Editing an antibody against the molybdopterin synthase sulfur carrier subunit

The binder, an antibody Fv, covers a patch of strands and loops on the bacterial molybdopterin synthase sulfur carrier subunit. This surface mixes aromatic and aliphatic side chains with charged ones and runs out to the protein's C-terminal tail.

Target: MNAKVRVLFFGRLKDVTGLEEIYISDVKDVESLKKLLFVKFPKLSQEKFSVAINYEIIFGNENLKDNDEIALIPPVSGG

Starting design: VH: QVQLVETGGGLVQPGGSLRLSCEASEITLSDYYMTWVRQAPGKGLEWVSLILEKRPVGLSDSLKGRFTVSRDNSKNTMNLEMNSLRAGDTAVYYCARISENSYYTIDVWGQGTTVTVSS VL: AIQLTQSPSSLSASVGDRVTITCQATHDIDNHLNWYQQKPGKAPKLLIYDASNLQTGVPSRFSGSGFGTTFTFTISSLQPEDIATYFCHQGHDPVSIFGPGTKVEIK

Here is the predicted structure of the unmutated complex.
């Protein structure tokens, strides 16, 4: 039911979190994962990013499975 | 002038493999989001993958499991390894750069390399 | 995922005519809609980024506008060298989605 996942931070999100990756346990879906990450890293809630699960970019809420890799992909800054 | 040059296209039988390479001039590829886009004969443009920081972060659903993207920073190249090729993979393959001035705007395109999958 | 449509699919106009192409997105993409020109046998070329910004080196007869889901691309005075197919492209999300294209020809 709940999963242990690996979260990867890219670009400026590495500076925001101070990490390139983190393992998160006991999460069921992407929305739950985001909420947990925003508690751990309050400034992350101010960032815009897209989510990929195992190299598949997603657009909504998706269930998570054990050992999923979750990439948080910030857009390139616009001028 | 920034230029991207694709190589490695050719004629291959179904089930075969090809490796495409993209070389860049005047930029270091690892500093940019990069993408592969393809165009079948007489058809529109289709996204293949997005790459940043030496690793792929997204692949098209239909290509997952068959294509792999990598970078070789010592040669300043980006590669597309294509396996289990099908007739539907026949296309011109473009290497392209994402602009620093926008979210995901493609501002530089290579001239493309042609992959033809036929018996 | 975001889908794009374009209208018209093709058009034929005289040199000097004003040409307008419309792109519609299924979801709000703010201003992150780009326009590309592709001539036969050539790679696409960026003309307009983020709805209305003219790319460096692109003639001022090209322009764009729009926000949200509806976008317009205009050639104010069509020239012979503008014979091409024009594509819209959403750059809001990392998955690039292209419109089906509009083929522009000279009468």
């Amino acid at each position: 039911m709940n999963a242990k996942v690996r979260v990867l931070f890219f670009g400026r999100l590495k500076d925001v979190t101070g990490l390139e990756e983190i393992y998160i346990s006991d999460v069921k879906d992407v929305e739950s994962l985001k909420k947990l990450l925003f508690v751990k890293f309050p400034k992350l809630s101010q960032e815009k990013f897209s989510v990929a699960i195992n190299y598949e970019i997603i657009f909504g809420n998706e269930n998570l499975k054990d050992n999923d890799e979750i990439a948080l992909i910030p857009p390139v800054s616009g001028g | 002038q920034v230029q991207l040059v694709e190589t490695g296209g050719g004629l291959v039988q179904p089930g075969g493999s090809l490796r495409l390479s993209c070389e860049a001039s005047e930029i270091t590829l690892s500093d940019y989001y990069m993408t592969w886009v393809r165009q079948a004969p007489g058809k529109g443009l289709e996204w293949v993958s997005l790459i940043l920081e030496k690793r792929p972060v997204g692949l098209s659903d239909s290509l997952k499991g068959r294509f792999t993207v990598s970078r070789d920073n010592s040669k300043n190249t980006m590669n597309l390894e294509m396996n289990s090729l099908r007739a539907g993979d026949t296309a011109v393959y473009y290497c392209a750069r994402i602009s620093e001035n926008s979210y995901y705007t493609i501002d530089v395109w290579g001239q493309g390399t042609t992959v033809t999958v036929s018996s | 995922a975001i889908q794009l449509t374009q209208s018209p699919s093709s058009l034929s106009a005289s040199v000097g005519d004003r040409v307008t192409i419309t792109c519609q997105a299924t979801h709000d993409i703010d201003n992150h809609l780009n326009w590309y020109q592709q001539k036969p046998g050539k790679a696409p070329k960026l003309l307009i980024y983020d709805a209305s910004n003219l790319q460096t080196g692109v003639p001022s007869r090209f322009s764009g506008s729009g926000f949200g889901t509806t976008f317009t691309f205009t050639i104010s005075s069509l020239q012979p060298e503008d014979i091409a197919t024009y594509f819209c492209h959403q750059g809001h999300d990392p998955v690039s989605i292209f419109g089906p294209g509009t083929k522009v020809e000279i009468k």

All structures and outcomes here are computed predictions, untested by experiment. Numbering is sequential along each chain. Binder residues are marked heavy or light, and all others belong to the target. Each mutant is compared with the working design, the best so far.

1. What does heavy L52H, in CDR-H2, do? Result: Predicted binding is reduced. Heavy Leu52 rests against Phe10, whereas histidine finds no lasting contact. The pose shifts, and heavy Tyr33 loses its hydrogen bond to the Pro74 backbone while heavy Arg55 gains one. A polar side chain probably suits this hydrophobic spot poorly. The starting design stays.

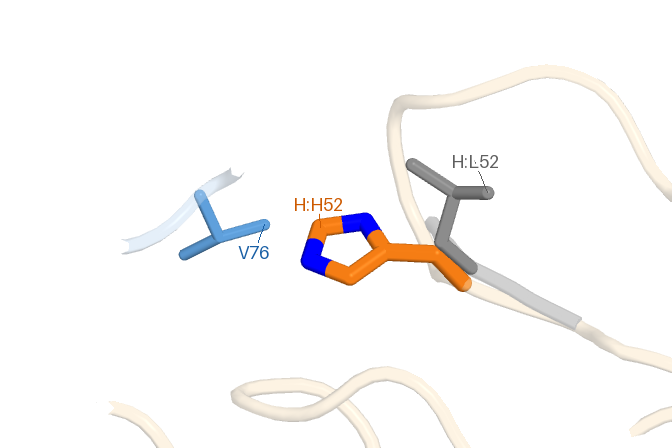
Heavy L52H near Val76, with the old binder laid onto the new pose; in close-ups the old side chain is gray, the new one orange and target residues blue. The close-ups each come from a single predicted structure, whose polar contacts are dashed; a bond that most other predictions lack is treated as absent in the text.

2. How do heavy E100K and Y104H, both in CDR-H3, fare? Result: Predicted binding is greatly reduced, and no reliable pose emerges. In the working design, heavy Glu100 only grazes Val76 and Ser77, while heavy Tyr104 lies against Pro75 and hydrogen-bonds to the Pro74 backbone. The smaller, more polar ring may pack less well, but the charge reversal could also be responsible. Neither edit is kept.

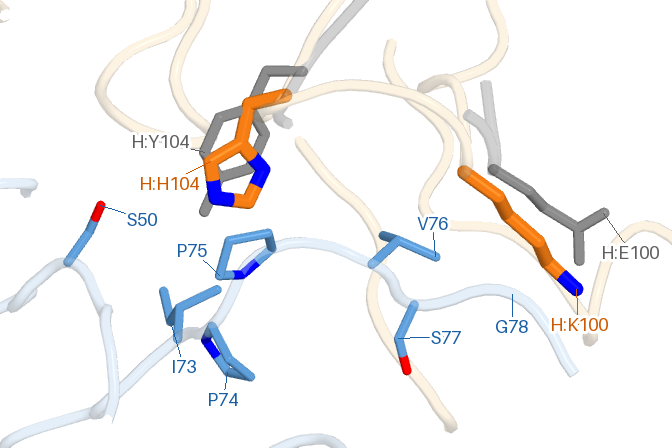
Heavy Y104H and E100K, with target residues including Pro74, Pro75 and Val76.

3. What happens with heavy G58M and light V95I? Result: This pair reduces predicted binding and is dropped. Heavy Gly58 in CDR-H2 brushes Tyr55 and Ile57, and light Val95 in CDR-L3 sits against Ile57 and Phe59. Both edits add bulk near Ile57, so crowding is plausible, though the mutant's pose is too uncertain to show it.

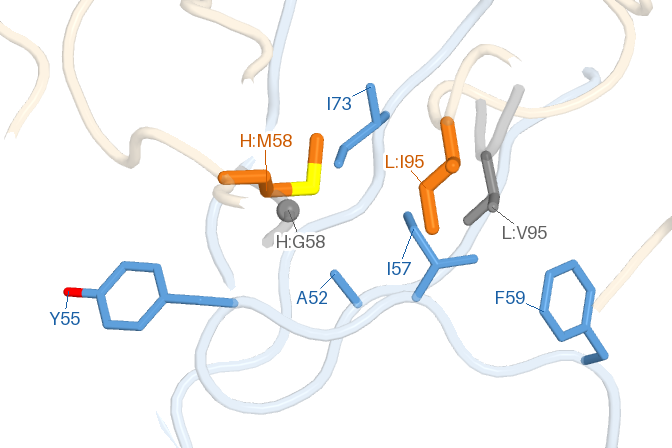
Heavy G58M and light V95I, with Tyr55, Ile57 and Phe59.

4. What follows from heavy L59V with heavy S99E? Result: Predicted binding is sharply reduced, with no dependable pose. Heavy Leu59 makes a backbone-to-backbone hydrogen bond with Tyr55, and heavy Ser99 lies at the fringe of Val76. Valine's branching could disturb that backbone, or glutamate could put a charge beside a nonpolar group. Both edits are discarded.

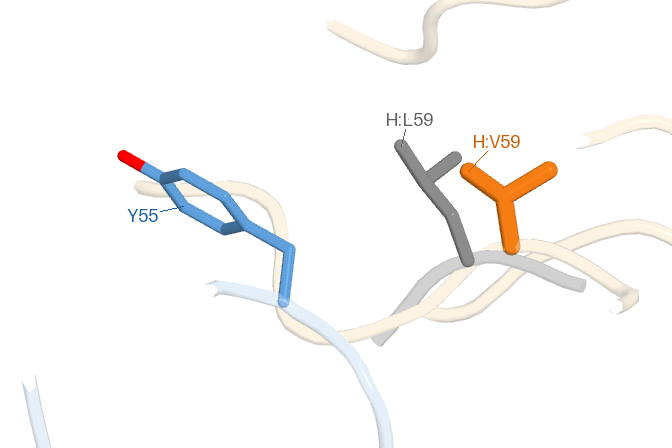
Heavy L59V beside Tyr55.

5. How does light V95I do alongside heavy S102N? Result: Predicted binding is reduced, so the working design stands. Heavy Ser102 in CDR-H3 has only glancing contact with Val76 and Ser77, and the mutant cannot be placed with confidence. Isoleucine now appears in two unfavorable pairs, hinting that it fits poorly against Ile57 and Phe59, but it is never tested alone.

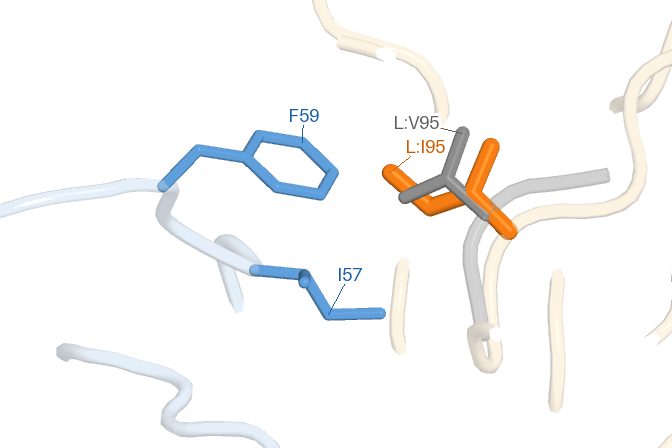
Light V95I beside Ile57 and Phe59.

6. What is the effect of heavy L52R with heavy G58V? Result: The pair greatly reduces predicted binding and is set aside. No trustworthy pose remains. Arginine brings a charge to the position that meets Phe10, where histidine has already fared poorly, and valine may be too wide beside Tyr55 and Ile57. Either could account for the loss.

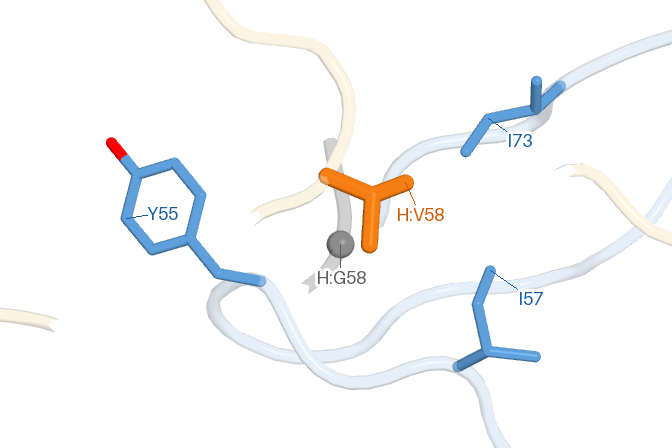
Heavy G58V with Tyr55, Ile57 and Ile73.

7. What do heavy G58A and light H92Y do together? Result: Predicted binding is improved. Heavy Ala58 settles against Ile57, which glycine hardly reaches, suggesting room for a methyl group. In CDR-L3, light His92 only skims Lys48, but the longer tyrosine both lies along it and hydrogen-bonds to it. Packing of heavy Tyr33 on Pro74 and heavy Trp47 on Ile57 is lost. The edits share the credit, and this becomes the working design.

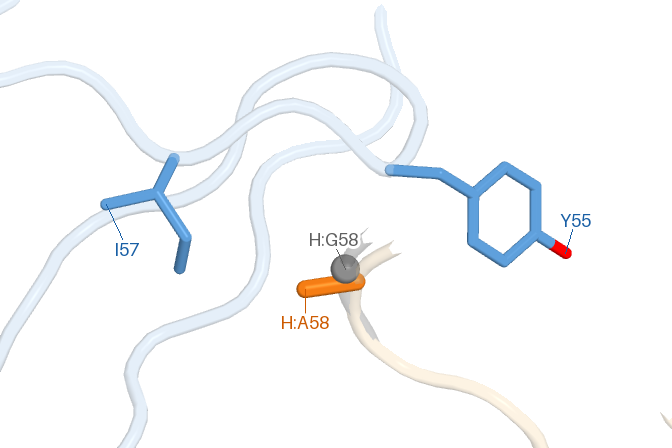
Heavy G58A beside Tyr55 and Ile57.

8. How does heavy Y104F fare? Result: This edit improves predicted binding and is carried forward. Removing the hydroxyl gives up the hydrogen bond to the Pro74 backbone, but the ring stays on Pro75 and now reaches Ile73. Heavy Glu100 also closes onto Val76. Nonpolar packing appears to be worth more here than the hydrogen bond, which would fit the earlier histidine mutant too.

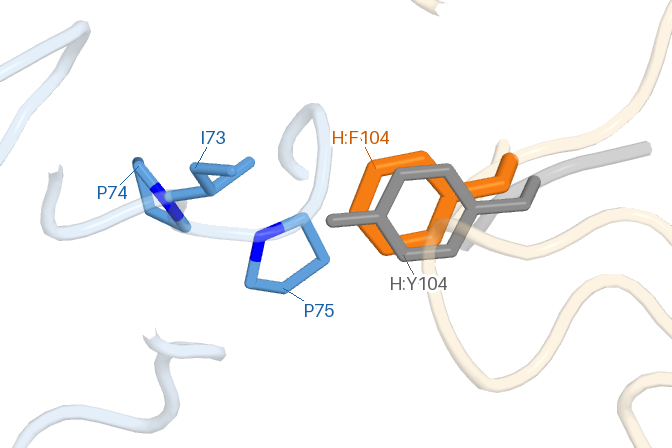
Heavy Y104F with Ile73, Pro74 and Pro75.

9. What happens with heavy E100Y and heavy F104Y? Result: Predicted binding is greatly reduced. Heavy Tyr104 recovers the bond to Pro74 and loses Ile73. Heavy Tyr100 exchanges glutamate's contact with Val76 for a backbone hydrogen bond to Gly78, and heavy Pro56 leaves Tyr55. Undoing the phenylalanine probably explains part of the drop, and neither edit is retained.

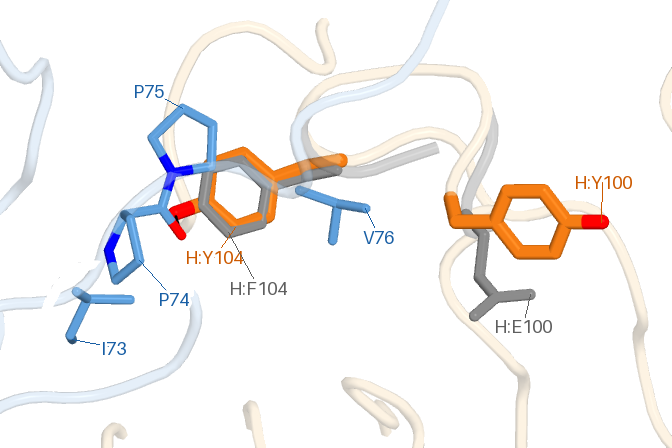
Heavy F104Y and E100Y, with Ile73, Pro74, Pro75 and Val76.

10. What comes of heavy E53G with heavy E100D? Result: Predicted binding is reduced, and the working design stays. Heavy Glu53 in CDR-H2 forms a salt bridge with Lys14 and a hydrogen bond to the Gly11 backbone, and glycine loses both. The shorter heavy Asp100 scarcely reaches Val76. New contacts, heavy Arg55 with Glu21 and heavy Tyr33 with Ile73, apparently fail to compensate.

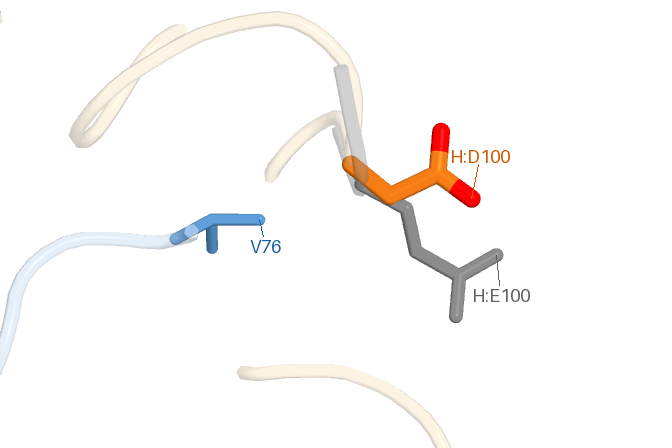
Heavy E100D beside Val76.

11. How do heavy E53D and heavy F104Y fare? Result: A large reduction in predicted binding follows, and both edits are dropped. Heavy Asp53 keeps the salt bridge with Lys14 but misses Gly11, presumably because it is shorter. Heavy Tyr104 again trades Ile73 for the Pro74 bond, and heavy Glu100 slips off Val76. The cost cannot be divided between the edits.

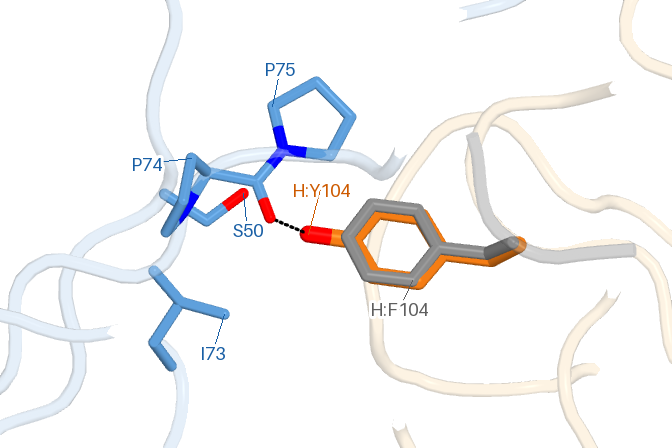
Heavy F104Y with Ser50, Ile73, Pro74 and Pro75.

12. What do light D93E and light V95P, both in CDR-L3, do? Result: Predicted binding is improved, and both join the working design. Light Asp93 by now only brushes Ser50 and Phe59, whereas the longer glutamate forms a salt bridge with Lys48. Light Val95 meets just Ile57, while proline covers Phe59 too and may stiffen the loop. Heavy Val57 gains Ala71, and heavy Glu100 leaves Val76. Either edit could drive the gain.

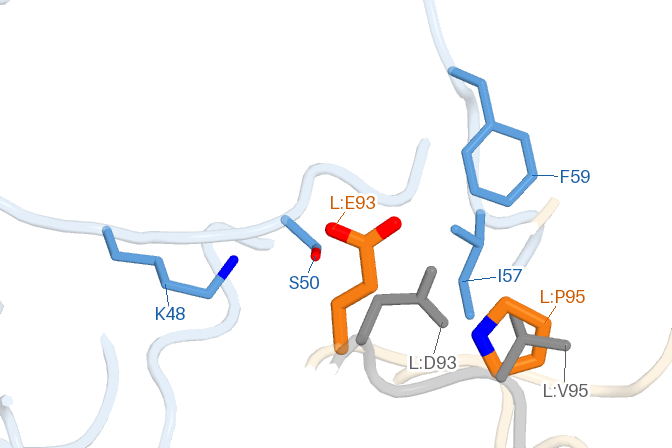
Light V95P and D93E, with Lys48, Ser50, Ile57 and Phe59.

13. What is the effect of heavy P56L with light L33F? Result: The mutant's predicted binding is reduced. Heavy Pro56 in CDR-H2 touches only Tyr55, while leucine adds Phe10, Ala71 and Ile73. However, the pose moves, pulling heavy Leu52 off Phe10 and heavy Glu53 off Gly11 and Lys14. Those losses seem to outweigh the new packing. Light residue 33 has no steady target contact either way. Neither edit is kept.

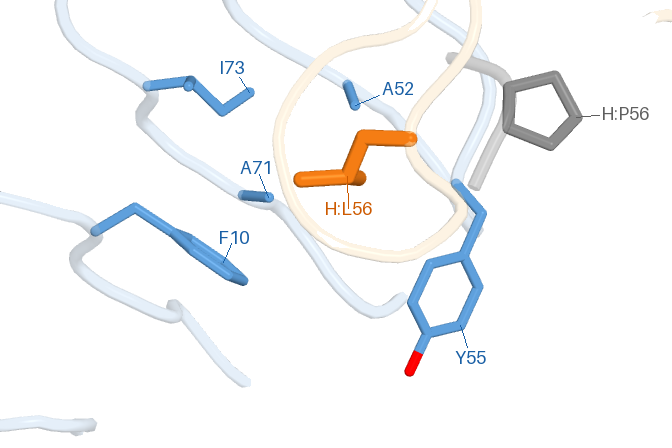
Heavy P56L with Phe10, Tyr55, Ala71 and Ile73, the old binder laid onto the new pose.

14. How does heavy P56L do with heavy N101L? Result: Predicted binding is again reduced, leaving the working design in place. Heavy residue 101 merely swaps a faint contact with Ser77 for one with Val76. Heavy Leu56 reaches the same hydrophobic patch, the pose shifts, and heavy Leu52 and Glu53 lose the same partners. The repetition points to the shared leucine as the likely cause.

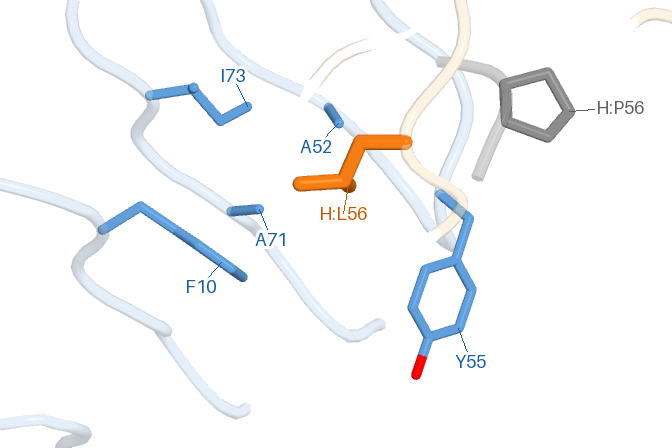
Heavy P56L with Phe10, Ala52, Tyr55 and Ile73, the old binder laid onto the new pose.

15. What happens when heavy P56L is paired with heavy K54G? Result: Predicted binding is improved, and both edits are kept. Heavy residue 54 has no lasting target contact as lysine or glycine. Heavy Leu56 now rests on Tyr55 alone, as proline does, and heavy Leu52 and Glu53 keep their partners. Glycine may let the loop accommodate leucine without moving the binder, but the contacts at these two positions do not explain the gain.

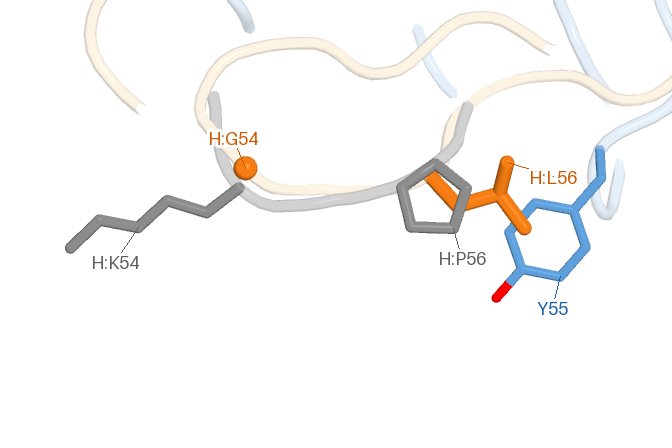
Heavy P56L and K54G, with Tyr55.

This last mutant is the best overall, with a confidently modelled interface and predicted binding greatly improved over the start. It carries heavy K54G, P56L, G58A and Y104F, and light H92Y, D93E and V95P.

Final design: VH: QVQLVETGGGLVQPGGSLRLSCEASEITLSDYYMTWVRQAPGKGLEWVSLILEGRLVALSDSLKGRFTVSRDNSKNTMNLEMNSLRAGDTAVYYCARISENSYFTIDVWGQGTTVTVSS VL: AIQLTQSPSSLSASVGDRVTITCQATHDIDNHLNWYQQKPGKAPKLLIYDASNLQTGVPSRFSGSGFGTTFTFTISSLQPEDIATYFCHQGYEPPSIFGPGTKVEIK

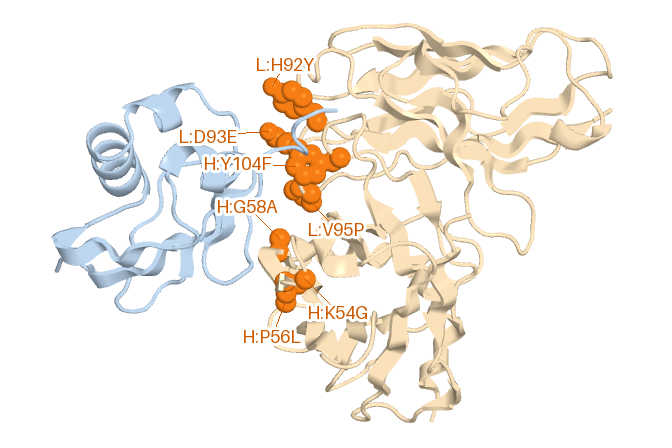
The final complex, with the target pale blue, the binder pale orange and side chains that differ from the start as orange spheres.

The predictions favor nonpolar cover for Phe10, Ile73 and Pro75, supplied by heavy Leu52, Val57 and Phe104. The preference for phenylalanine over tyrosine at heavy 104 is the only gain traced to a single edit. Around Ile57 they favor compact side chains, namely heavy Ala58 and light Pro94 and Pro95. At Lys48 they favor the aromatic rings of heavy Tyr103 and light Tyr92. Light Glu93 is less certain, since its salt bridge is absent from the final model.

The favored designs also keep their polar anchors. Heavy Glu53 is long enough to reach both Lys14 and Gly11, heavy Lys64 pairs with Glu56, and heavy Tyr33, Leu59 and Tyr103 hydrogen-bond to the target's backbone at Pro74, Tyr55 and Val76, respectively.

The predictions argue against polar or charged residues at heavy 52, polar rings at heavy 104, shorter residues at heavy 53, anything bulkier than alanine at heavy 58, and isoleucine at light 95, though most of these warnings rest on paired edits. Leucine at heavy 56 is favored only alongside glycine at heavy 54, where it leaves the anchors at Phe10, Gly11 and Lys14 intact.